# Varying an antibody Fv against a MarR family regulator

The target is a MarR family transcriptional regulator, or possibly one domain of it.

Target sequence: MKYASETINLMAAFPGREFKMIELVRNATGARELTVRERSAARQGVLRVVKTLEEMGQVCCRPSRPGVRNAVTYFWGKCDMQ

The site spans two helical stretches, one including Ala4, Ser5, Ile8 and Asn9, the other Val49, Thr52, Leu53 and Met56. Beside them lie Trp76 on a strand and loop residues such as Pro15, Gln58 and Lys78.

Starting Fv: VH: EVQLVQSGAEVKKPGASVKVSCKASGYTFTRYAMHWVRQAPGQGLEWIGGILPDIGFTFYRRKFQGRVTMTADTSTSTVYMELSSLRSEDTAVYYCARRDRDHTEFDYWGQGTLVTVSS VL: DVQVTQSPSSLSASVGDRVTITCRSSESPLYISGKDPLSWYLHKPGKAPQLLIYEASTRASGVPDRFSGSGSGTDFTLTISSLQPEDFATYYCQQHYGLTVTFGQGTKVEIK

Backbone model:
């Protein structure tokens, strides 16, 4: 799965640290400047990895809140189930 | 019922490779990480590494990088661990262990596979 | 790498004794729920390890009440309140951090 190693190695090194998708994409692509098409493709690839990790219980997705732009974050760890 | 059933004992010479299998049943195989742990005679438990079966992502303890390869076959719900360039120090019982999805402990273990490396 | 040290390495005890085993980690793990990712296992020769305690203090299903876990951060304790004949075994703590798993070196509990 493309970007799996880059994404997992970053997130697992900092358990509990919240990442935005743009940060994960920047890490996965070596922080190089991307065209719009390249950024969209990289974002889809990284999202695919993160969603698979969420299904395995490795990553928690913290959803966006109303009125807060780009509030969705992801972290290595278990969602608080309280 | 969750079960992890491992392949049988192996006797190998130094320099050879061994491949141990762990067949999972009783749960959704692709939703759990699988790890490998060994115990050499007179020694404690030693973590080797693990695999995320759906992704195919593997992670190994630094000591074993370059000598260990883990693979998963989702169609048979089986994980394999291959250890190459065997030495007498690799004589041990090898266990597969499932990591719990909601916690971090190993909740189910295979029965163990004795690998003997003799000169 | 995280290092995990158990104490003692071995002990002799009689049936009915209170046994205490400690586990010290070189790093405090981070976990979002505030639960320490530290587990305790019982291991007898010829058998697979058996989970006793997870998240530092939660007993696994079917584990007798005489087993209890405590501690947080870097210092953890397994207590057997009244040792039984079936409790003579080697005990391991295990810490999980990110992708890395580390076992303590083990504590062998022998009959006196």
């Amino acid at each position: 799965m493309k970007y799996a190693s880059e994404t997992i190695n970053l997130m697992a090194a900092f358990p509990g640290r919240e990442f935005k998708m743009i940060e994960l994409v920047r890490n996965a692509t070596g922080a190089r400047e991307l065209t719009v098409r390249e950024r969209s493709a990289a974002r889809q690839g990284v999202l695919r990895v993160v969603k698979t990790l969420e299904e395995m219980g490795q990553v928690c997705c913290r959803p966006s809140r109303p009125g807060v732009r780009n509030a969705v974050t992801y972290f290595w760890g278990k969602c608080d189930m309280q | 019922e969750v079960q992890l059933v491992q392949s049988g004992a192996e006797v190998k010479k130094p320099g050879a490779s061994v491949k141990v299998s762990c067949k999972a049943s009783g749960y959704t195989f692709t939703r759990y990480a699988m790890h490998w742990v060994r115990q050499a005679p007179g020694q404690g438990l030693e973590w080797i590494g693990g695999i995320l079966p759906d992704i195919g992502f593997t992670f190994y303890r630094r000591k074993f990088q370059g000598r260990v390869t883990m693979t998963a076959d989702t169609s048979t719900s089986t994980v394999y661990m291959e250890l190459s360039s065997l030495r007498s120090e690799d004589t041990a019982v090898y266990y597969c262990a499932r990591r719990d999805r909601d916690h971090t402990e190993f909740d189910y273990w295979g029965q163990g596979t004795l690998v003997t490396v003799s000169s | 790498d995280v290092q995990v040290t158990q104490s003692p390495s071995s002990l002799s005890a009689s049936v009915g004794d209170r046994v205490t085993i400690t586990c010290r980690s070189s790093e405090s793990p981070l976990y979002i729920s505030g639960k320490d990712p530290l587990s305790w296992y019982l291991h007898k020769p010829g058998k697979a390890p058996q989970l006793l305690i997870y998240e530092a203090s939660t007993r696994a299903s079917g584990v007798p009440d005489r087993f209890s876990g405590s501690g947080s951060g870097t210092d953890f304790t397994l207590t057997i309140s009244s040792l039984q004949p079936e409790d003579f075994a080697t005990y391991y703590c295990q810490q999980h951090y990110g992708l890395t798993v580390t076992f303590g070196q083990g504590t062998k509990v022998e009959i006196k």

Numbering is sequential along each chain. A script chooses the substitutions, each time altering the best design so far. All structures are modeled, and every binding verdict is a prediction drawn from them, with nothing measured.

## VH F57Y and VL S33Y

VH Phe57, in CDR-H2, rests against target Ser5 and Ile8, while VL Ser33, in CDR-L1, has no lasting contact. The F57Y/S33Y variant is predicted to be a far weaker binder than the start. No reliable pose emerges, so contacts cannot show which substitution is responsible.

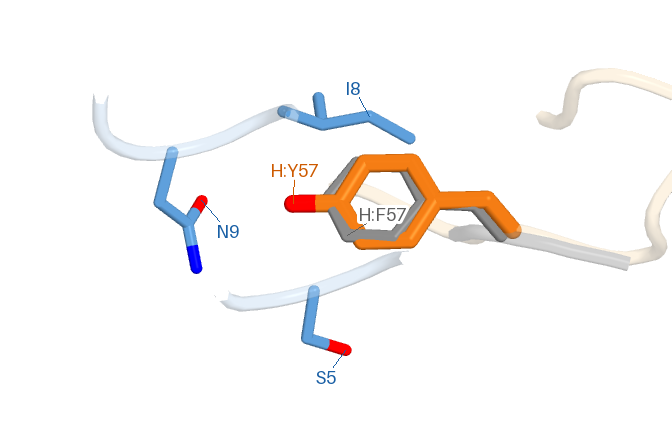
VH F57Y overlaid on the earlier pose, with the old side chain gray, the new one orange, and target Ser5, Ile8 and Asn9 blue. Each close-up shows one of several predicted models, with close polar atoms joined by dashes; the text follows the consensus of the predictions, so the two can differ.

## VH R99I and VL G98A

VH Arg99, in CDR-H3, hydrogen-bonds to target Gln58, and the backbone of VL Gly98, in CDR-L3, to target Trp76. With R99I and G98A, the binder likely ranks far below the start. Its placement is uncertain. Isoleucine cannot replace arginine's hydrogen bond, which may matter, though neither substitution is tested alone.

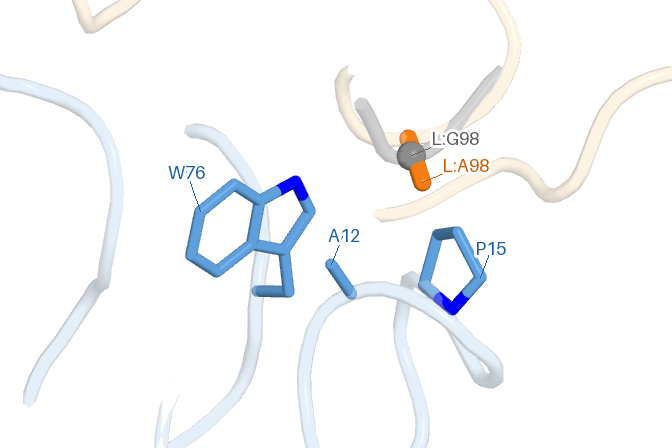
VL G98A overlaid on the earlier pose, near target Ala12, Pro15 and Trp76.

## VH D54A and VH I55L

In CDR-H2, Asp54 grazes target Thr52, and Ile55 sits against target Ile8, Thr52 and Leu53. Carrying D54A and I55L, the binder is expected to attach more firmly, and both carry forward.

VH Leu55 meets target Met1, Ala4, Val49, Thr52 and Leu53, while VH Ala54 makes only glancing contact. Leucine may fit this largely nonpolar patch better, and removing a nearby charge could also help.

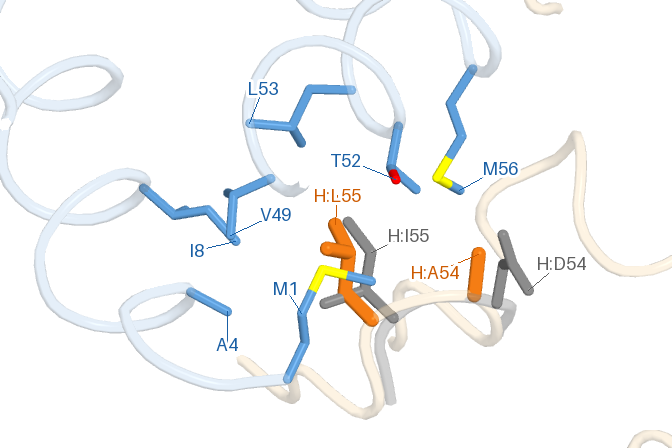
VH D54A and I55L among target Met1, Ala4, Val49, Thr52 and Leu53.

## VH F57Y and VH T104W

VH Phe57 lies against target Ser5 and Ile8, while Thr104, in CDR-H3, has no steady partner. For the F57Y/T104W variant, the modeled interface binds better, and both substitutions are kept.

VH Tyr57 retains the packing and adds a hydrogen bond to target Asn9. VH Trp104 bonds to the backbone of target Gly57 and also covers Gln58, Gly77 and Lys78. These gains seem to outweigh some lost CDR-L3 contacts. Since tyrosine fits here, VL S33Y becomes the likelier cause of the earlier drop.

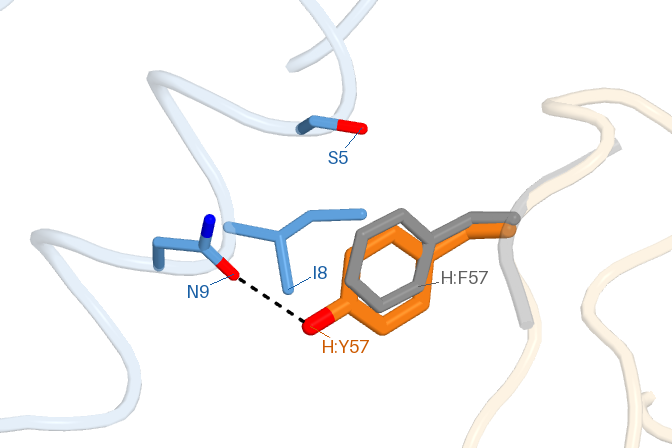
VH F57Y beside target Ser5, Ile8 and Asn9.

## VH R99Q and VH W104P

VH Arg99 bonds to target Gln58, and VH Trp104 lies across the neighboring loops. For the R99Q/W104P variant, the predicted strength of binding roughly persists. The pair is not kept, as only improvements carry forward.

VH Gln99 just brushes target Gln58, and VH Pro104 has no stable contact. New contacts elsewhere, including a backbone hydrogen bond from VH Arg101 to target Lys78, may compensate.

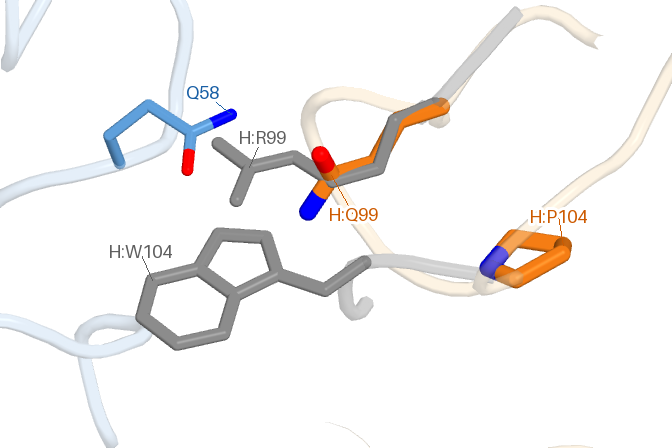
VH R99Q and W104P near target Gln58, with the old binder overlaid on the new pose.

## VH R101V and VL K35L

VH Arg101, in CDR-H3, bonds to the backbone of target Glu55 and leans on Met56. VL Lys35, in CDR-L1, touches target Met81. The R101V/K35L variant is predicted to bind much like the best design so far. Valine keeps the Met56 contact, while the hydrogen bond and the Met81 contact disappear, suggesting that neither contributes much.

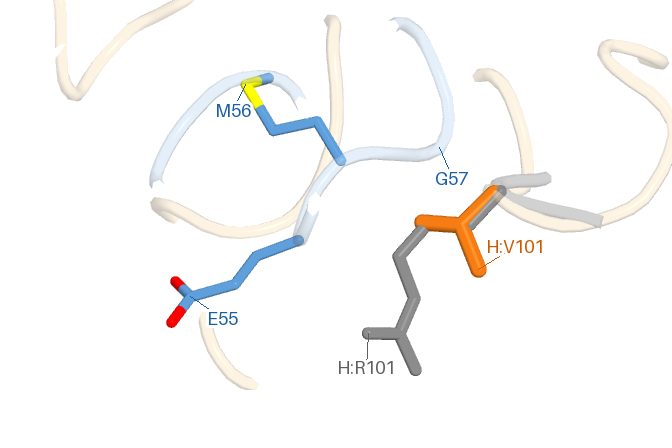
VH R101V beside target Glu55, Met56 and Gly57.

## VH Y57N

VH Tyr57 presses against target Ser5 and Ile8 and bonds to Asn9. With Y57N, the binder likely ranks far below the best design so far. It finds no dependable pose. Asparagine can form hydrogen bonds, but it probably cannot replace the ring's broad contact with the helix.

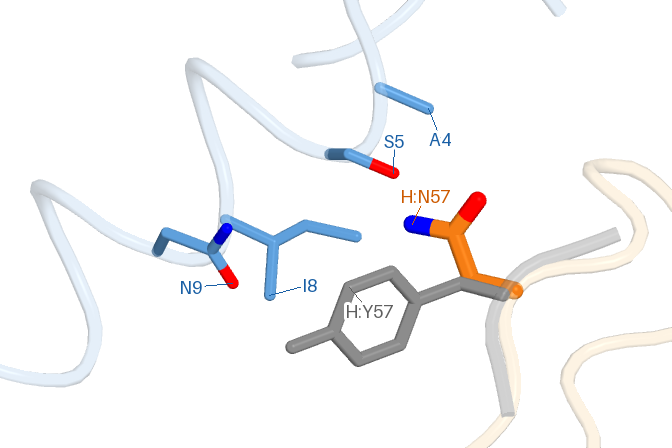
VH Y57N overlaid on the earlier pose, near target Ala4, Ser5, Ile8 and Asn9.

## VL Y97P and VL G98I

In CDR-L3, Tyr97 now only skims target Pro15, and Gly98 skims target Gln58 and Trp76. Carrying Y97P and G98I, the binder is expected to attach about as firmly. VL Pro97 loses touch, while VL Ile98 settles against target Pro15 and Trp76, perhaps an even trade.

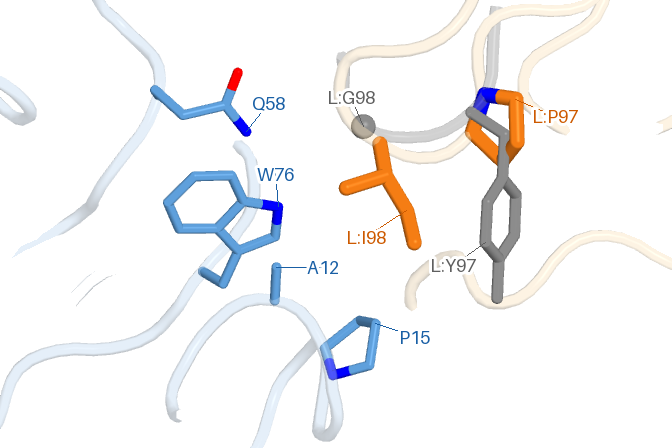
VL Y97P and G98I near target Ala12, Pro15, Gln58 and Trp76.

## VH R101K

VH Arg101 contacts target Met56 and the Glu55 backbone. For the R101K variant, the modeled interface binds about the same. Lysine keeps the packing without the hydrogen bond, again suggesting that the bond is dispensable.

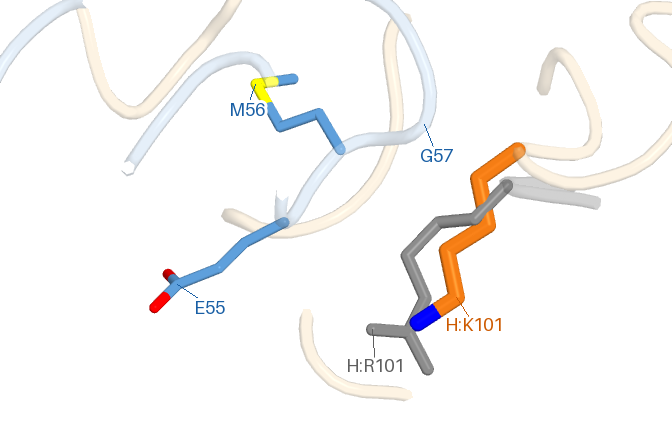
VH R101K beside target Glu55, Met56 and Gly57.

## VH L55K and VL Y97F

VH Leu55 nestles among target Met1, Ala4, Val49, Thr52 and Leu53, while VL Tyr97 grazes target Pro15. For the L55K/Y97F variant, the predicted strength of binding shrinks sharply. No trustworthy pose results. Burying lysine's charge in a nonpolar patch is the likelier cause, though it is not isolated.

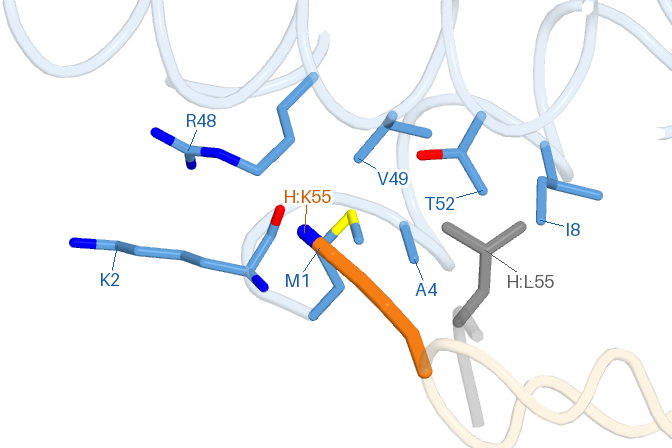
VH L55K overlaid on the earlier pose, near target Met1, Ala4, Val49 and Thr52.

## VH R101H and VL I32Q

VH Arg101 meets target Glu55 and Met56, and VL Ile32, in CDR-L1, rests on target Phe75. The R101H/I32Q variant is predicted to be essentially no different from the best design so far in binding.

Both new residues keep those contacts and add hydrogen bonds to the target backbone, histidine at Gly57 and glutamine at Gly16. Such bonds may merely replace ones made with water.

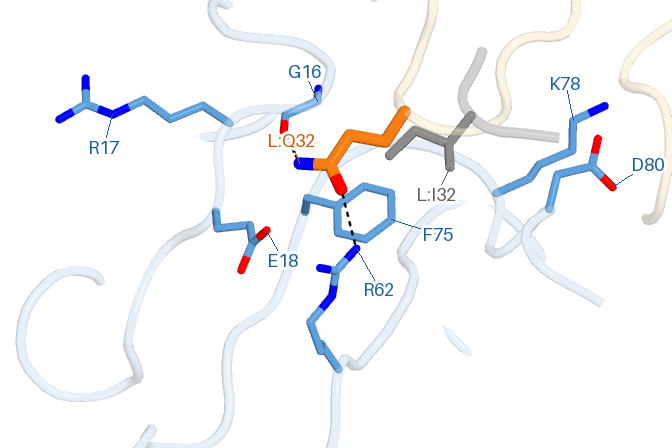
VL I32Q with nearby target residues, including Gly16 and Phe75.

## VH Y57N and VH R101H

VH Tyr57 engages target Ser5, Ile8 and Asn9, while VH Arg101 reaches target Glu55 and Met56. With Y57N and R101H, the binder likely ranks far below the best design so far.

The pose changes: VH Asn57 still bonds to target Asn9, but VH His101 moves to target Phe14. Histidine is tolerated in the previous design, so the missing tyrosine ring is the probable cause.

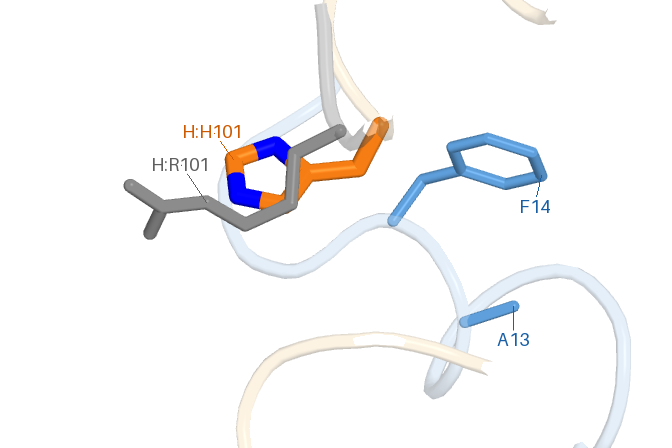
VH R101H near target Ala13 and Phe14, with the old binder overlaid on the new pose.

## VH L52K

VH Leu52, in CDR-H2, lies against target Met56. Carrying L52K, the binder is expected to attach far less firmly. It cannot be placed with confidence, plausibly because a charged side chain suits the methionine's greasy surface poorly.

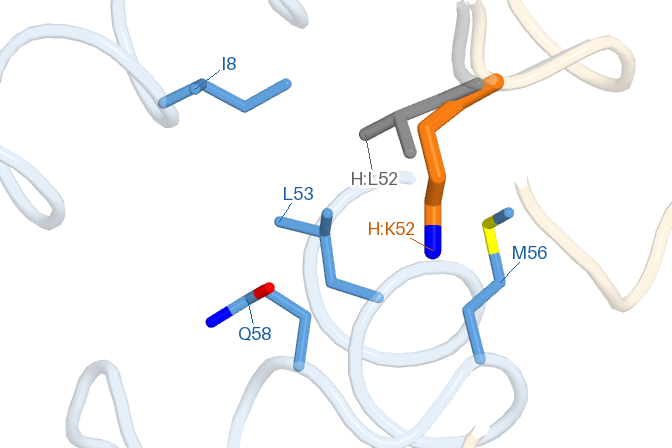
VH L52K overlaid on the earlier pose, near target Ile8, Leu53, Met56 and Gln58.

## VH G56D

VH Gly56, in CDR-H2, makes no consistent contact with the target. For the G56D variant, the modeled interface binds better, and the substitution carries forward.

The aspartate has no steady partner either, so direct contacts do not explain the gain. Elsewhere, VL Gly98 regains its backbone bond to target Trp76, and VL Leu99 trades target Gln58 for Ala12. Replacing a flexible glycine may subtly change how the Fv sits.

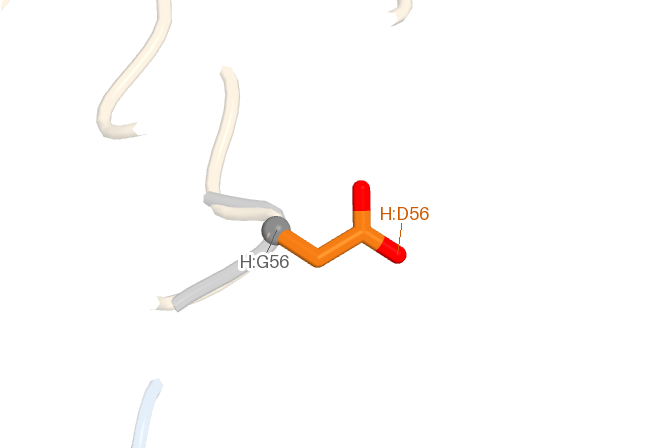
VH G56D, with no target residue close enough to draw.

## VH A33L and VH R101L

VH Ala33, in CDR-H1, lightly touches target Met56, while VH Arg101 contacts that methionine and the target Glu55 backbone. For the A33L/R101L variant, the predicted strength of binding shrinks greatly.

VH Leu101 keeps the Met56 packing and VH Leu33 adds little, while contacts with target Ala4, Ala12 and Gly77 vanish elsewhere. Because VH position 101 tolerates other replacements, extra bulk at 33 may be nudging the interface apart.

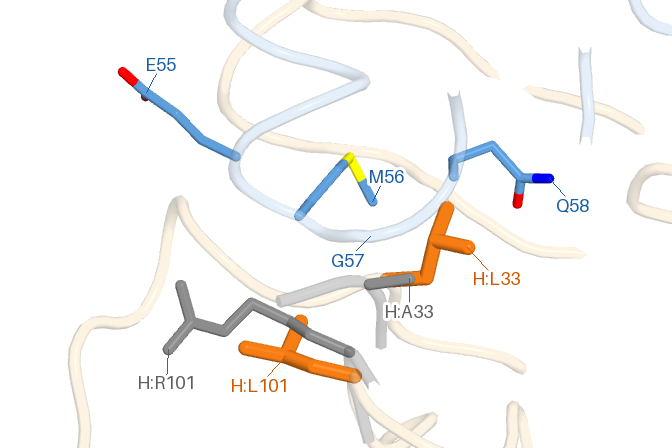
VH A33L and R101L beside target Glu55, Met56, Gly57 and Gln58.

## VH D102Q

VH Asp102, in CDR-H3, bonds through its backbone to target Lys78. The D102Q variant is predicted to roughly match the best design so far. Glutamine only brushes target Lys78 and Gln82, suggesting that neither the bond nor the negative charge is essential.

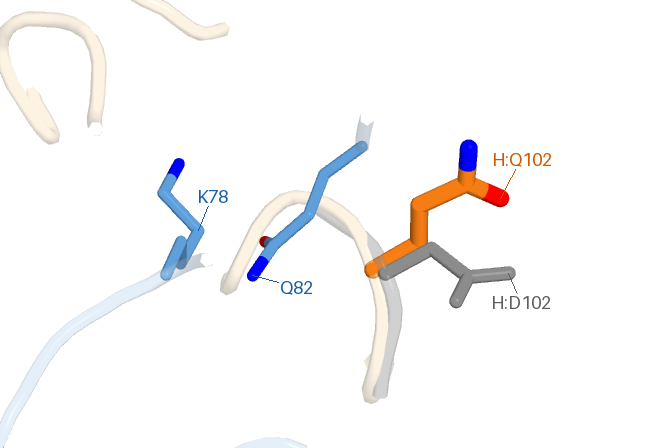
VH D102Q near target Lys78 and Gln82.

## VH L52I and VL I32Q

VH Leu52 rests on target Met56, and VL Ile32 now just grazes target Lys78. With L52I and I32Q, the binder likely ranks alongside the best design so far. VH Ile52 preserves the nonpolar contact, which appears sufficient, and VL Gln32 merely skims target Phe75, Lys78 and Asp80.

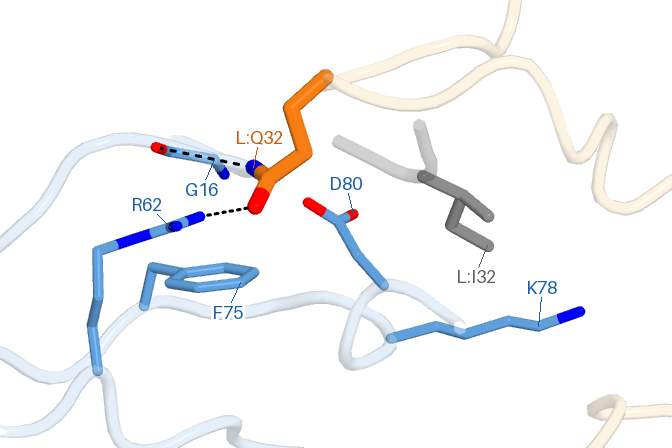
VL I32Q near target Phe75, Lys78 and Asp80, with the old binder overlaid on the new pose.

## VH Y57W and VH W104H

VH Tyr57 sits at target Ser5, Ile8 and Asn9, and VH Trp104 spans target Gly57, Gln58, Gly77 and Lys78. Carrying Y57W and W104H, the binder is expected to attach far less firmly. No convincing pose appears. An earlier design tolerates even proline at VH position 104, so an oversized ring at 57 is the likelier problem.

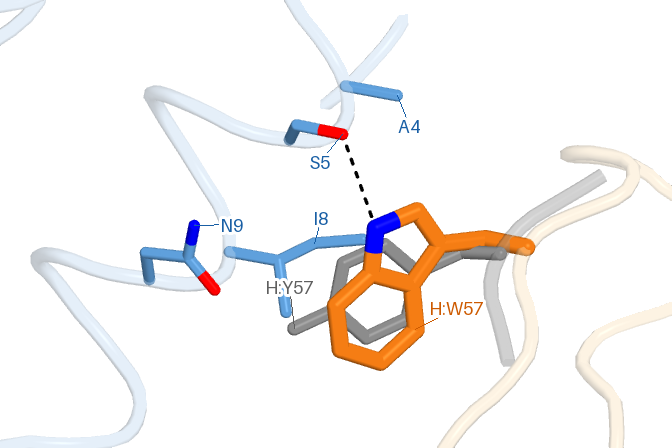
VH Y57W beside target Ala4, Ser5, Ile8 and Asn9.

## The best design and what the target favors

The best design overall carries VH D54A, I55L, G56D, F57Y and T104W. It is predicted to bind far better than the start, with a confidently modeled interface.

Final Fv: VH: EVQLVQSGAEVKKPGASVKVSCKASGYTFTRYAMHWVRQAPGQGLEWIGGILPALDYTFYRRKFQGRVTMTADTSTSTVYMELSSLRSEDTAVYYCARRDRDHWEFDYWGQGTLVTVSS VL: DVQVTQSPSSLSASVGDRVTITCRSSESPLYISGKDPLSWYLHKPGKAPQLLIYEASTRASGVPDRFSGSGSGTDFTLTISSLQPEDFATYYCQQHYGLTVTFGQGTKVEIK

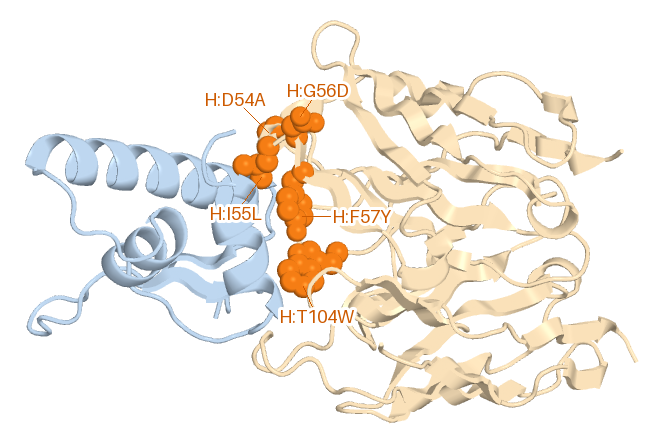
The final complex, with the target pale blue, the binder pale orange and side chains that differ from the start as orange spheres.

The predictions favor an interface anchored by CDR-H2. That means leucine or isoleucine at VH 52 against target Met56, leucine at VH 55 in the nonpolar patch across the helices, and a tyrosine-sized ring at VH 57 against target Ser5 and Ile8. Aspartate at VH 56 helps, apparently indirectly, and is the only gain traced to a single substitution.

The surrounding positions look more forgiving. VH 101 accepts several side chains that keep touching target Met56, and VH 102 and VL 32, 97 and 98 each tolerate some change. Alanine at VH 54 and tryptophan at VH 104 belong to favorable pairs, though their own contributions are unresolved.

The predictions argue against lysine in the nonpolar contacts and against losing the ring at VH 57. More tentatively, they favor avoiding a larger ring there, keeping VH 99 polar, and leaving position 33 small in both VH and VL.